Designing a Minibinder Against a Bacterial Superfamily I Helicase

A tryptophan lies on the face of a β-sheet in the target, a superfamily I DNA and RNA helicase from the Terrabacteria group, possibly represented here by a single domain. Beside it runs a strand whose backbone is open to pairing. Every structure and binding effect described below is computed rather than measured.

Target sequence: MAELAPLTWTFIKECPIPNDVASLLLPGEEAKAAYATIRDSAIFTNKRLIVRDAQGLTGKKVEIYTLPYSSIVMWSTENAGSFLDFNAEVELWTKAGHIKVNLKKGVDIRKFDRLIAEAIL

Starting binder sequence: GRVTQFAPGMTFEDRVQIALLMLKRRGDPSVRRNMRKMLAYNRRKLSPEDYAEFLREVRRRAAQ

Predicted structure:
């Protein structure tokens, strides 16, 4: 049966926190880590995951997704294991839906998990 | 290896909604693995009565 594909993000590598992130943050909110994505960046704060993504036919429209950690109900992490699969996978099951995160080779999946787990647990 | 973790404080509605999302995507083996883990977790956390009601509600909404 055909089904709607989940929202999918690909995080390519950890990167310095972008200079323009500070203007997005609330009082008491702190950026903890950032990742380069295919279209822009993702930023873990102490409150939420912010994903900035170029959208549209030309890529000129930039969407900003905010995923509060409190919306995550269940998550799983799986290292790349097959000789044809070089990405690690993260599944987020949230109040807003199913999100799939691909982590490119070299991204520390344990740190990624800790960023989420420390915020939720 | 796969590590699966659950947020504390899931409501009945959270459990049903996640199950429905997983059913929609059950053709994906990764989703089926997550579904087995979610069902096992709910079975441990809920009373037998509440678990039965959870399953009944998922079945009812999936049939709509």
């Amino acid at each position: 049966m055909a089904e709607l594909a989940p929202l999918t993000w690909t995080f390519i590598k950890e990167c310095p926190i972008p200079n323009d992130v500070a203007s997005l943050l609330l009082p008491g909110e702190e950026a903890k880590a950032a990742y380069a994505t295919i279209r822009d960046s993702a930023i873990f704060t102490n409150k939420r995951l912010i994903v900035r993504d170029a959208q549209g036919l030309t890529g000129k429209k930039v969407e900003i997704y905010t995923l509060p950690y409190s919306s995550i109900v269940m998550w799983s992490t799986e290292n790349a294991g097959s000789f044809l699969d070089f990405n690690a996978e993260v599944e987020l099951w949230t109040k807003a839906g199913h999100i799939k995160v691909n982590l490119k080779k070299g991204v520390d999946i344990r740190k990624f998990d800790r960023l989420i787990a420390e915020a939720i647990l | 290896g796969r590590v699966t973790q659950f947020a504390p404080g899931m409501t009945f509605e959270d459990r049903v909604q996640i199950a429905l999302l997983m059913l929609k995507r059950r053709g994906d083996p990764s989703v089926r693995r997550n579904m087995r883990k979610m069902l096992a977790y709910n079975r441990r956390k809920l009373s037998p009565e509440d678990y039965a009601e959870f399953l009944r509600e998922v079945r009812r909404r999936a049939a709509q």

The tryptophan is the target's Trp93, and the open strand runs from Val73 to Glu78. The binder pairs a short strand with it and lays two helices over Trp93 and Met74. Each step mutates the parent sequence, meaning the best design so far. Mutations always refer to the 64-residue binder, and residues numbered above 64 always belong to the target.

Step 1 combines p.Phe6Met and p.Leu21Tyr. Phe6, on the binder's strand, rests against Met74, while Leu21, in the first helix, lies on Trp93 and Gly97. The variant's engagement with the target likely fades sharply, and the parent is kept. No reliable bound arrangement emerges, so there are no new contacts to read. A tyrosine ring may be too bulky at position 21, but the two mutations cannot be separated.

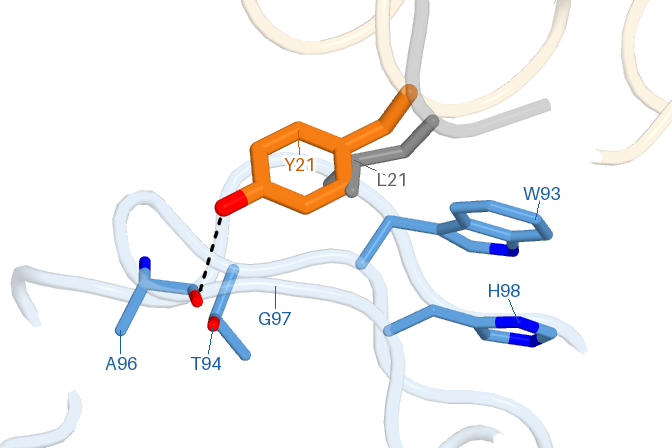
The p.Leu21Tyr site near Trp93, Gly97 and His98, with the old side chain in gray, the new one in orange and target residues in blue. These views use one predicted model apiece and draw its polar contacts as dashes; the text counts only contacts that most of the models share.

Step 2 makes p.Asn34Gln and p.Met38Leu in the second helix. Both original residues touch Met74, and Asn34 also contacts Trp93 and hydrogen-bonds to Ser76. Given these mutations, the variant is expected to surpass the parent in binding, and it becomes the new parent sequence. Gln34 keeps the old contacts and adds hydrogen bonds to Trp93 and Glu91, while the binder's Ser30 loses its bond to Glu91. Leu38 stays on Met74. The wider polar network may help, as may the less flexible leucine.

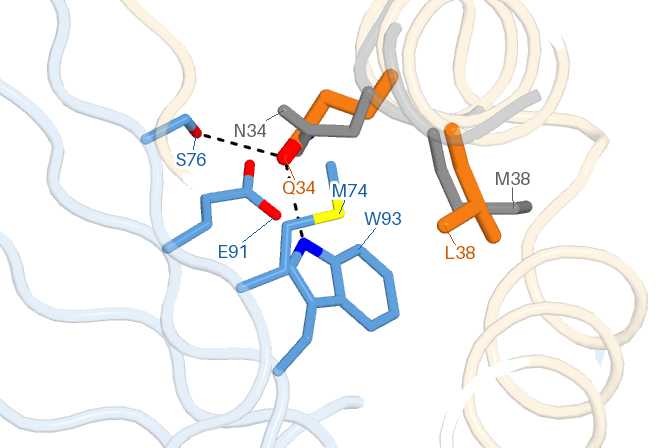
The mutations p.Asn34Gln and p.Met38Leu with target Met74, Ser76, Glu91 and Trp93.

Step 3 introduces p.Arg2Lys and p.Gln5Arg on the strand. Arg2 hydrogen-bonds to Ser76 and forms salt bridges with Glu78, Glu89 and Glu91. Gln5 pairs with the backbone of Trp75, leans on that residue and hydrogen-bonds to Asp113. The predicted effect on binding is neutral, so the parent stands. Arg5 gains a salt bridge to Asp113, but Lys2 reaches only Glu78, and Gln34 lets go of Glu91. Gain and loss may cancel.

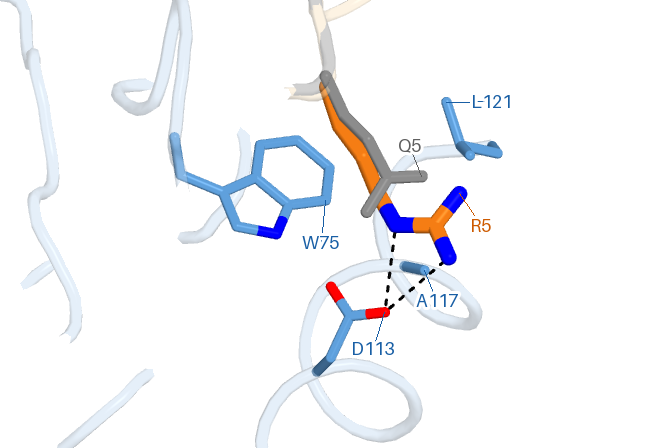
The p.Gln5Arg site with target Trp75, Asp113, Ala117 and Leu121.

Step 4 pairs p.Gln5Arg with p.Gln34Asp. Gln5 is hydrogen-bonded to Asp113, and Gln34 to Ser76, Glu91 and Trp93. Engagement with the target likely intensifies, and both mutations pass into the parent sequence. Arg5 again forms its salt bridge, this time with Arg2 still in place. The shorter Asp34 holds Ser76 and Trp93, the binder's Ser30 regains Glu91, and its Thr4 bonds to Ser76. A carboxylate is well suited to accepting hydrogen bonds from a hydroxyl and an indole NH, although either mutation could supply the gain.

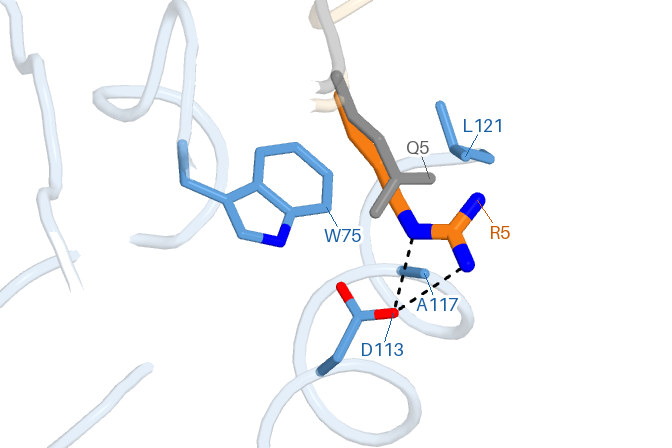
The mutation p.Gln5Arg beside target Trp75 and Asp113.

Step 5 tests p.Asp34Glu and p.Leu38Ile. Both parent residues touch Met74, and Asp34 bonds to Ser76 and Trp93. The variant is expected to fall short of the parent in binding and is dropped. The new side chains keep the same partners, but the binder's Ile18 leaves Met74, Ser30 loses Glu91, and Arg5 comes near the like-charged Arg110. The longer acid or the β-branched isoleucine may shift how the helices sit.

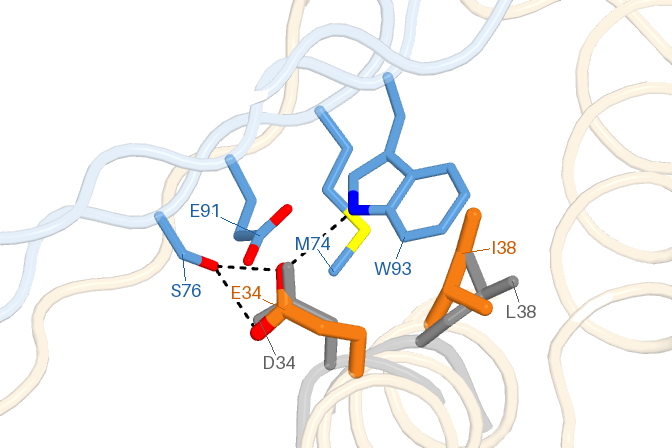
The mutations p.Asp34Glu and p.Leu38Ile with target Met74, Ser76, Glu91 and Trp93.

Step 6 brings p.Thr4Val and p.Leu21Gln. Thr4 touches Met74 and bonds to Ser76, and Leu21 covers Trp93 and Gly97. No real effect on binding is predicted, and the parent is retained. Val4 keeps Met74 but has no hydroxyl for Ser76, which bonds to Arg2 instead. Gln21 preserves the packing and adds hydrogen bonds to the Thr94 backbone and to His98. Position 21 seems able to hold a slender polar side chain.

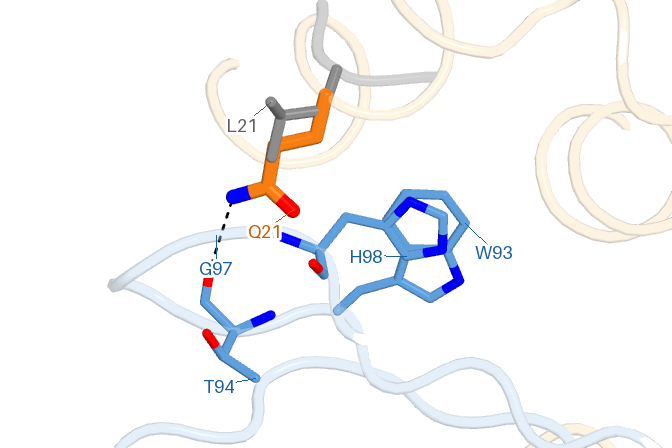
The p.Leu21Gln site with target Trp93, Thr94, Gly97 and His98.

Step 7 makes p.Arg5Gln and p.Met22Leu. Arg5 is salt-bridged to Asp113, and Met22, in the first helix, lies against Met74 and Trp93. Engagement likely weakens, so neither mutation is kept. Leu22 touches the same residues, while Gln5 offers Asp113 only a hydrogen bond. The binder also loses the contacts of Ile18 with Met74, Asp28 with Lys100 and Ser30 with Glu91. The missing charge at position 5 is a plausible cause, though leucine may also disturb the helix packing.

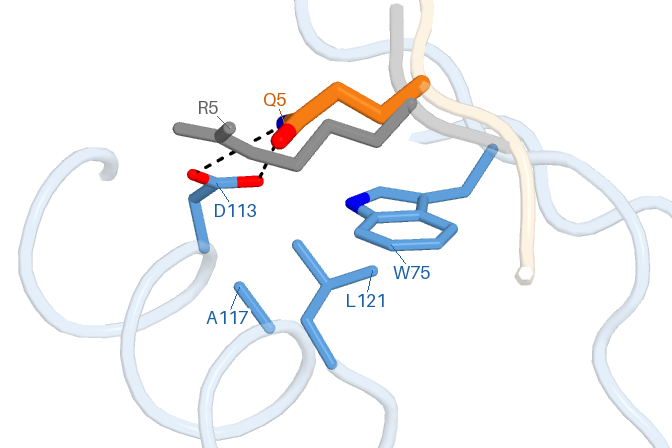
The mutation p.Arg5Gln beside target Trp75 and Asp113.

Step 8 combines p.Leu21Phe and p.Asp34Leu. Both original residues touch Trp93, and Asp34 hydrogen-bonds to it and to Ser76. The variant is expected to bind far less well than the parent and is discarded. Phe21 adds contact with Ala96, and Leu34 still meets Met74 and Trp93 but cannot replace the hydrogen bonds. The binder's Thr4 also loses Ser76. Covering polar groups with a hydrocarbon is probably costly, and, as in step 1, a ring at position 21 may fit poorly.

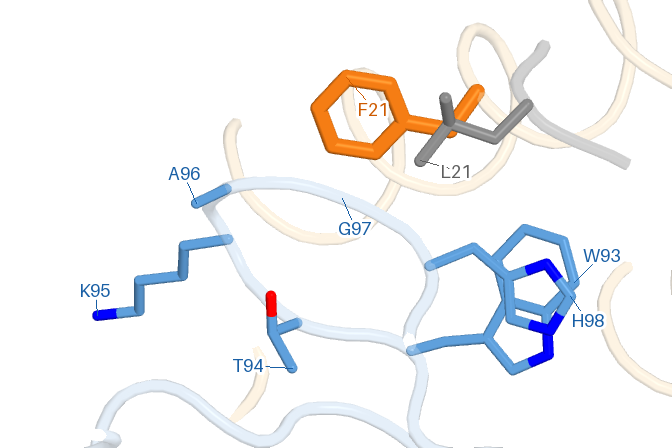
The p.Leu21Phe site with target residues Trp93 through His98.

Step 9 introduces p.Lys24Arg and p.Asp28Leu. Lys24, in the first helix, has no lasting target contact. Asp28, in the following loop, forms a salt bridge with Lys100 but also sits near the negative Glu91. The pair is predicted to have essentially no effect on binding, and the parent stays. Neither new residue engages the target steadily. Removing Asp28 ends an attraction and a repulsion together, which may explain the tie.

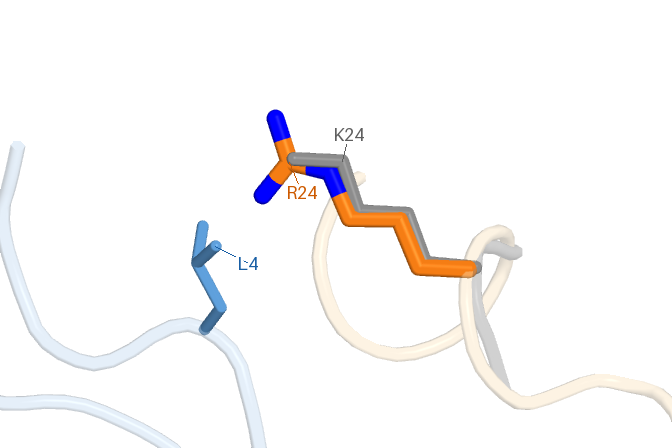
The mutation p.Lys24Arg with the target's Leu4.

Step 10 tests p.Asp28Tyr and p.Val31Ile. Asp28 lies near Lys100 and Glu91, and Val31, in the second helix, touches Trp93. Engagement likely remains steady, leaving the parent in place. Tyr28 finds no regular partner, and Ile31 meets Trp93 as valine does. The extra bulk appears to add nothing useful.

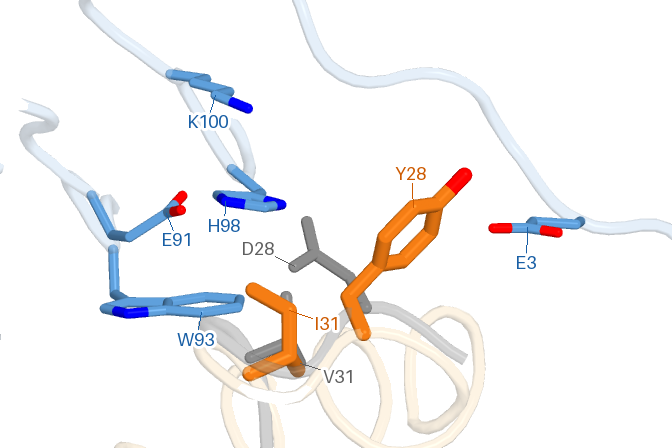
The mutations p.Val31Ile and p.Asp28Tyr with target Glu91, Trp93, His98 and Lys100.

Step 11 makes p.Gly1Ser and p.Phe6Leu. The terminal Gly1 only grazes Thr77, Glu78, Asn79 and Arg110, while Phe6 rests on Met74. The variant is expected to roughly equal the parent in binding and does not replace it. Ser1 remains marginal, and Leu6 keeps Met74. Position 6 apparently does not need a ring.

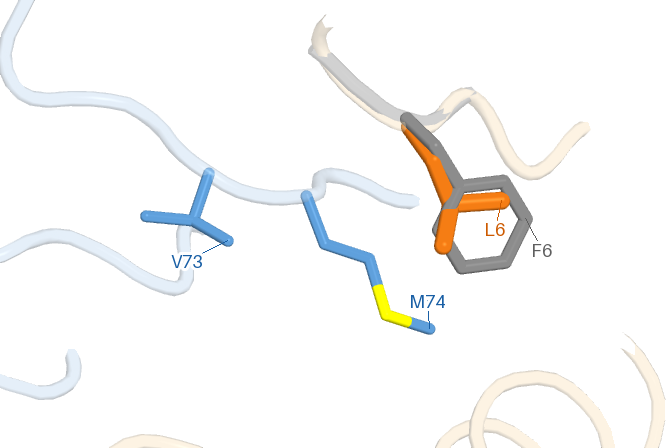
The p.Phe6Leu site with target Val73 and Met74.

Step 12 brings p.Val3Ile and p.Arg5Phe. Val3 pairs with the Thr77 backbone and touches Arg110, while Arg5 lies along Trp75 and bridges to Asp113. The predicted effect on binding is unfavorable, and the parent is kept. Backbone pairing survives, but Ile3 loses Arg110, and Phe5 contacts Trp75 and Asp113 without a salt bridge. Packing alone seems a poor substitute for charge, although position 3 may share the cost.

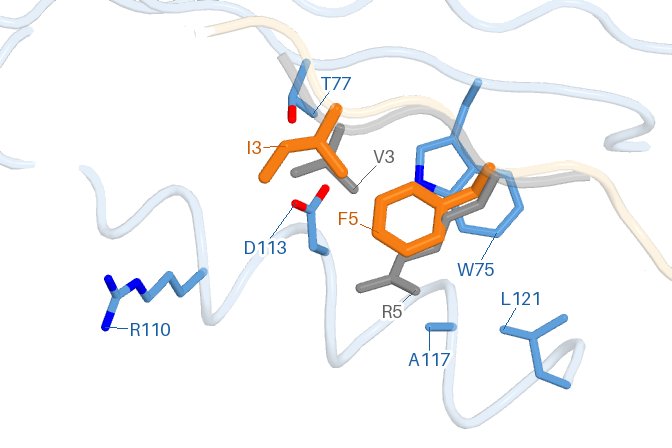
The mutations p.Arg5Phe and p.Val3Ile with target Trp75, Thr77, Arg110 and Asp113.

Step 13 introduces p.Asp14Glu and p.Arg25Leu in the first helix. Asp14 touches Val73 and forms a salt bridge with Lys95. Arg25 rests on the target's Pro6 and hydrogen-bonds to His98 and to the backbone of the target's Leu4. Engagement likely changes little, so the parent continues. Glu14 keeps Lys95 but leaves Val73, and Leu25 settles against Trp93 and His98. New nonpolar contact may compensate for the lost hydrogen bonds.

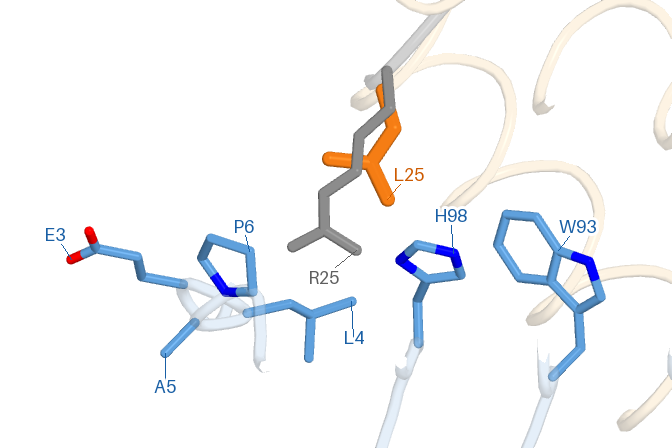
The p.Arg25Leu site with the target's Leu4, Pro6, Trp93 and His98.

Step 14 combines p.Ile18Val and p.Asp28Asn. Ile18, in the first helix, contacts Met74 and Trp93, and Asp28 pairs with Lys100. The variant is expected to match the parent in binding and is not adopted. Val18 keeps Trp93 and trades Met74 for Val73, while Asn28 makes no stable contact. The Lys100 salt bridge again looks dispensable.

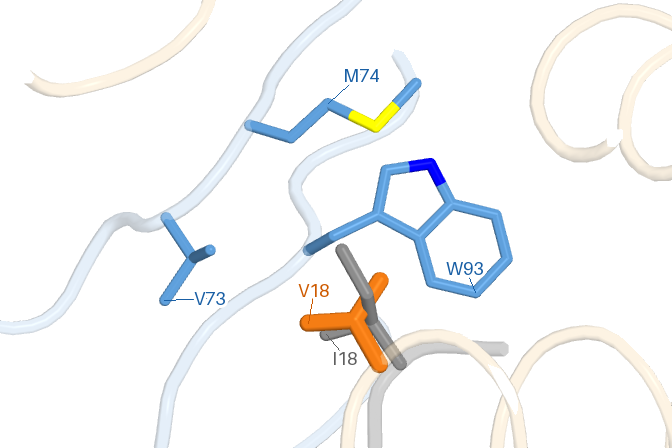
The mutation p.Ile18Val with target Val73, Met74 and Trp93.

Step 15 tests p.Ala7Val and p.Asp34Ser. Ala7, just past the strand, touches Val73 and pairs with its backbone. Asp34 lies on Met74 and bonds to Ser76 and Trp93. The pair is predicted to be unfavorable for binding and is set aside. Val7 gains contacts with Ile72, Trp75 and Ile120. Ser34 still touches Trp93, but gives up Met74 and the original hydrogen bonds, bonding to Glu91 instead. Serine may be too short to span the site, or valine may crowd the strand's end.

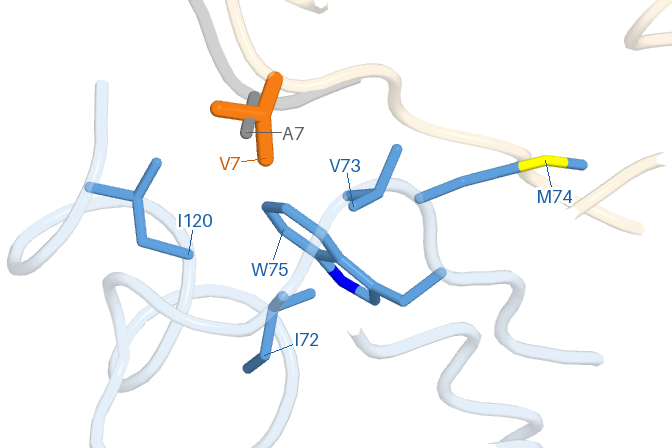
The p.Ala7Val site with target Ile72, Val73, Trp75 and Ile120.

Step 16 makes p.Arg2Pro and p.Arg5Gln. Arg2 lies on Ser76 and bridges to Glu78, while Arg5 bridges to Asp113. Engagement likely fades, and the parent remains. Pro2 has no lasting contact, Gln5 holds only Trp75, and the binder's Thr4 loses Ser76. The strand has given up its salt bridges, and proline, lacking a backbone NH, may also distort it.

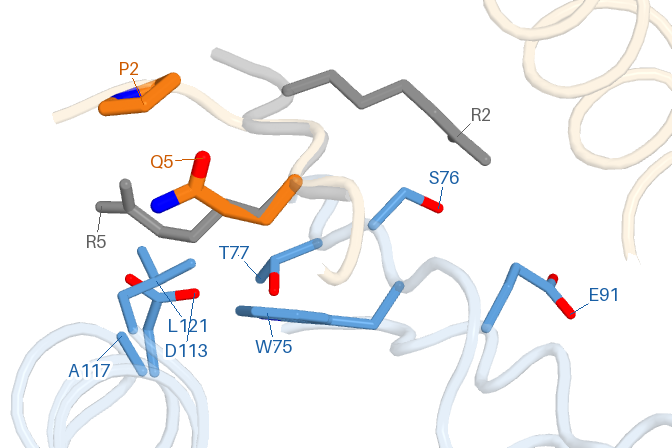
The mutations p.Arg5Gln and p.Arg2Pro with target Trp75, Ser76, Thr77 and Asp113.

Step 17 introduces p.Met22Tyr and p.Asp34His. Both parent residues sit against Met74 and Trp93. The variant is expected to fall far short of the parent in binding and is rejected. The modelled complex is too uncertain for contacts to be assigned. Two rings aimed at the same closely packed patch may simply lack room.

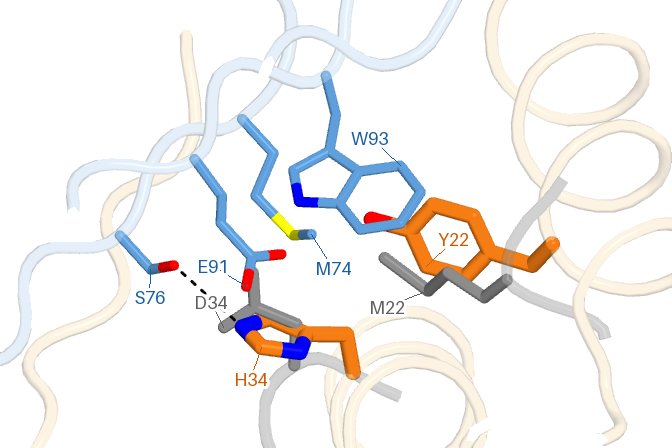
The mutations p.Asp34His and p.Met22Tyr with target Met74, Ser76, Glu91 and Trp93.

Step 18 pairs p.Leu21Gln with p.Lys37Ala. Leu21 lies on Trp93 and Gly97, and Lys37, in the second helix, only brushes Met74. No appreciable effect on binding is predicted, so the parent holds. Ala37 is just as peripheral, and Gln21 again bonds to the Thr94 backbone and to His98. These bonds may merely repay the cost of removing an amide from water.

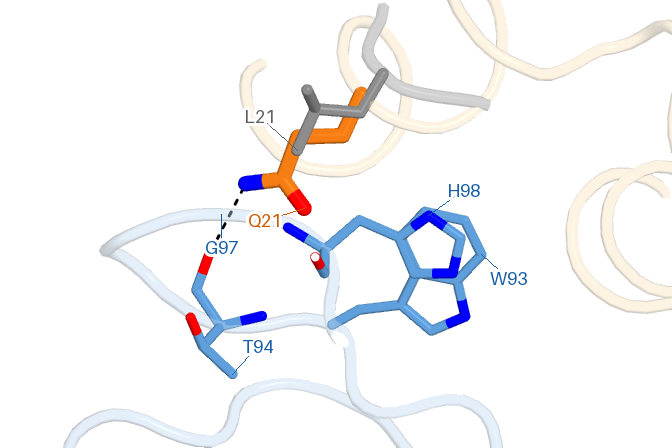
The mutation p.Leu21Gln with target Trp93, Thr94, Gly97 and His98.

Step 19 brings p.Phe6Tyr and p.Arg25Phe. Phe6 touches Met74, and Arg25 contacts His98 and the target's Leu4 and Pro6. Engagement likely stays level, and the parent is unchanged. Tyr6 keeps Met74, while Phe25 lies against His98 and the target's Leu4, Ala5 and Pro6. As in step 13, packing seems able to stand in for the arginine's hydrogen bonds.

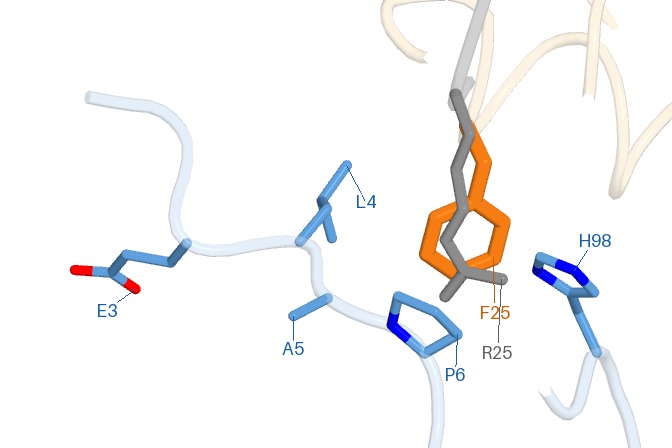
The p.Arg25Phe site with the target's Leu4, Ala5, Pro6 and His98.

The best design overall is the one from step 4, which differs from the start by p.Gln5Arg, p.Asn34Asp and p.Met38Leu. Its interface is modelled with confidence, and it is predicted to bind far better than the starting binder.

Final binder sequence: GRVTRFAPGMTFEDRVQIALLMLKRRGDPSVRRDMRKLLAYNRRKLSPEDYAEFLREVRRRAAQ

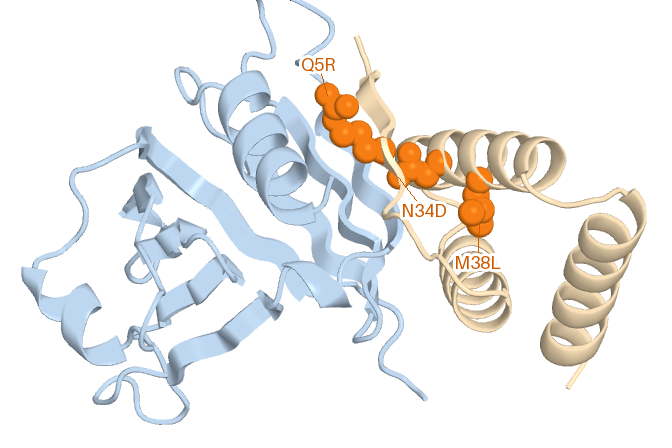
The final complex, with the target in pale blue, the binder in pale orange and the side chains that differ from the start as orange spheres.

Because every step changes two residues, preferences at single positions remain inferences. The predictions favor a binder strand that pairs with the target's Val73, Trp75 and Thr77, with arginine at position 5 for Asp113 and a positive side chain at position 2 for Glu78. Over Met74 and Trp93 they favor moderately sized nonpolar residues, such as Ile18, Leu21, Met22, Val31 and Leu38, with glutamine an acceptable alternative at 21. Among these, position 34 does best with a side chain that hydrogen-bonds to both Ser76 and Trp93, and aspartate is the one in the leading design.

The predictions leave latitude at binder positions 1, 24, 25, 28 and 37, and accept leucine, phenylalanine or tyrosine at 6. They weigh against designs that lose the charge at 5, put proline at 2, place aromatic rings at 21 or 22, or replace Asp34 with leucine, histidine, serine or glutamate.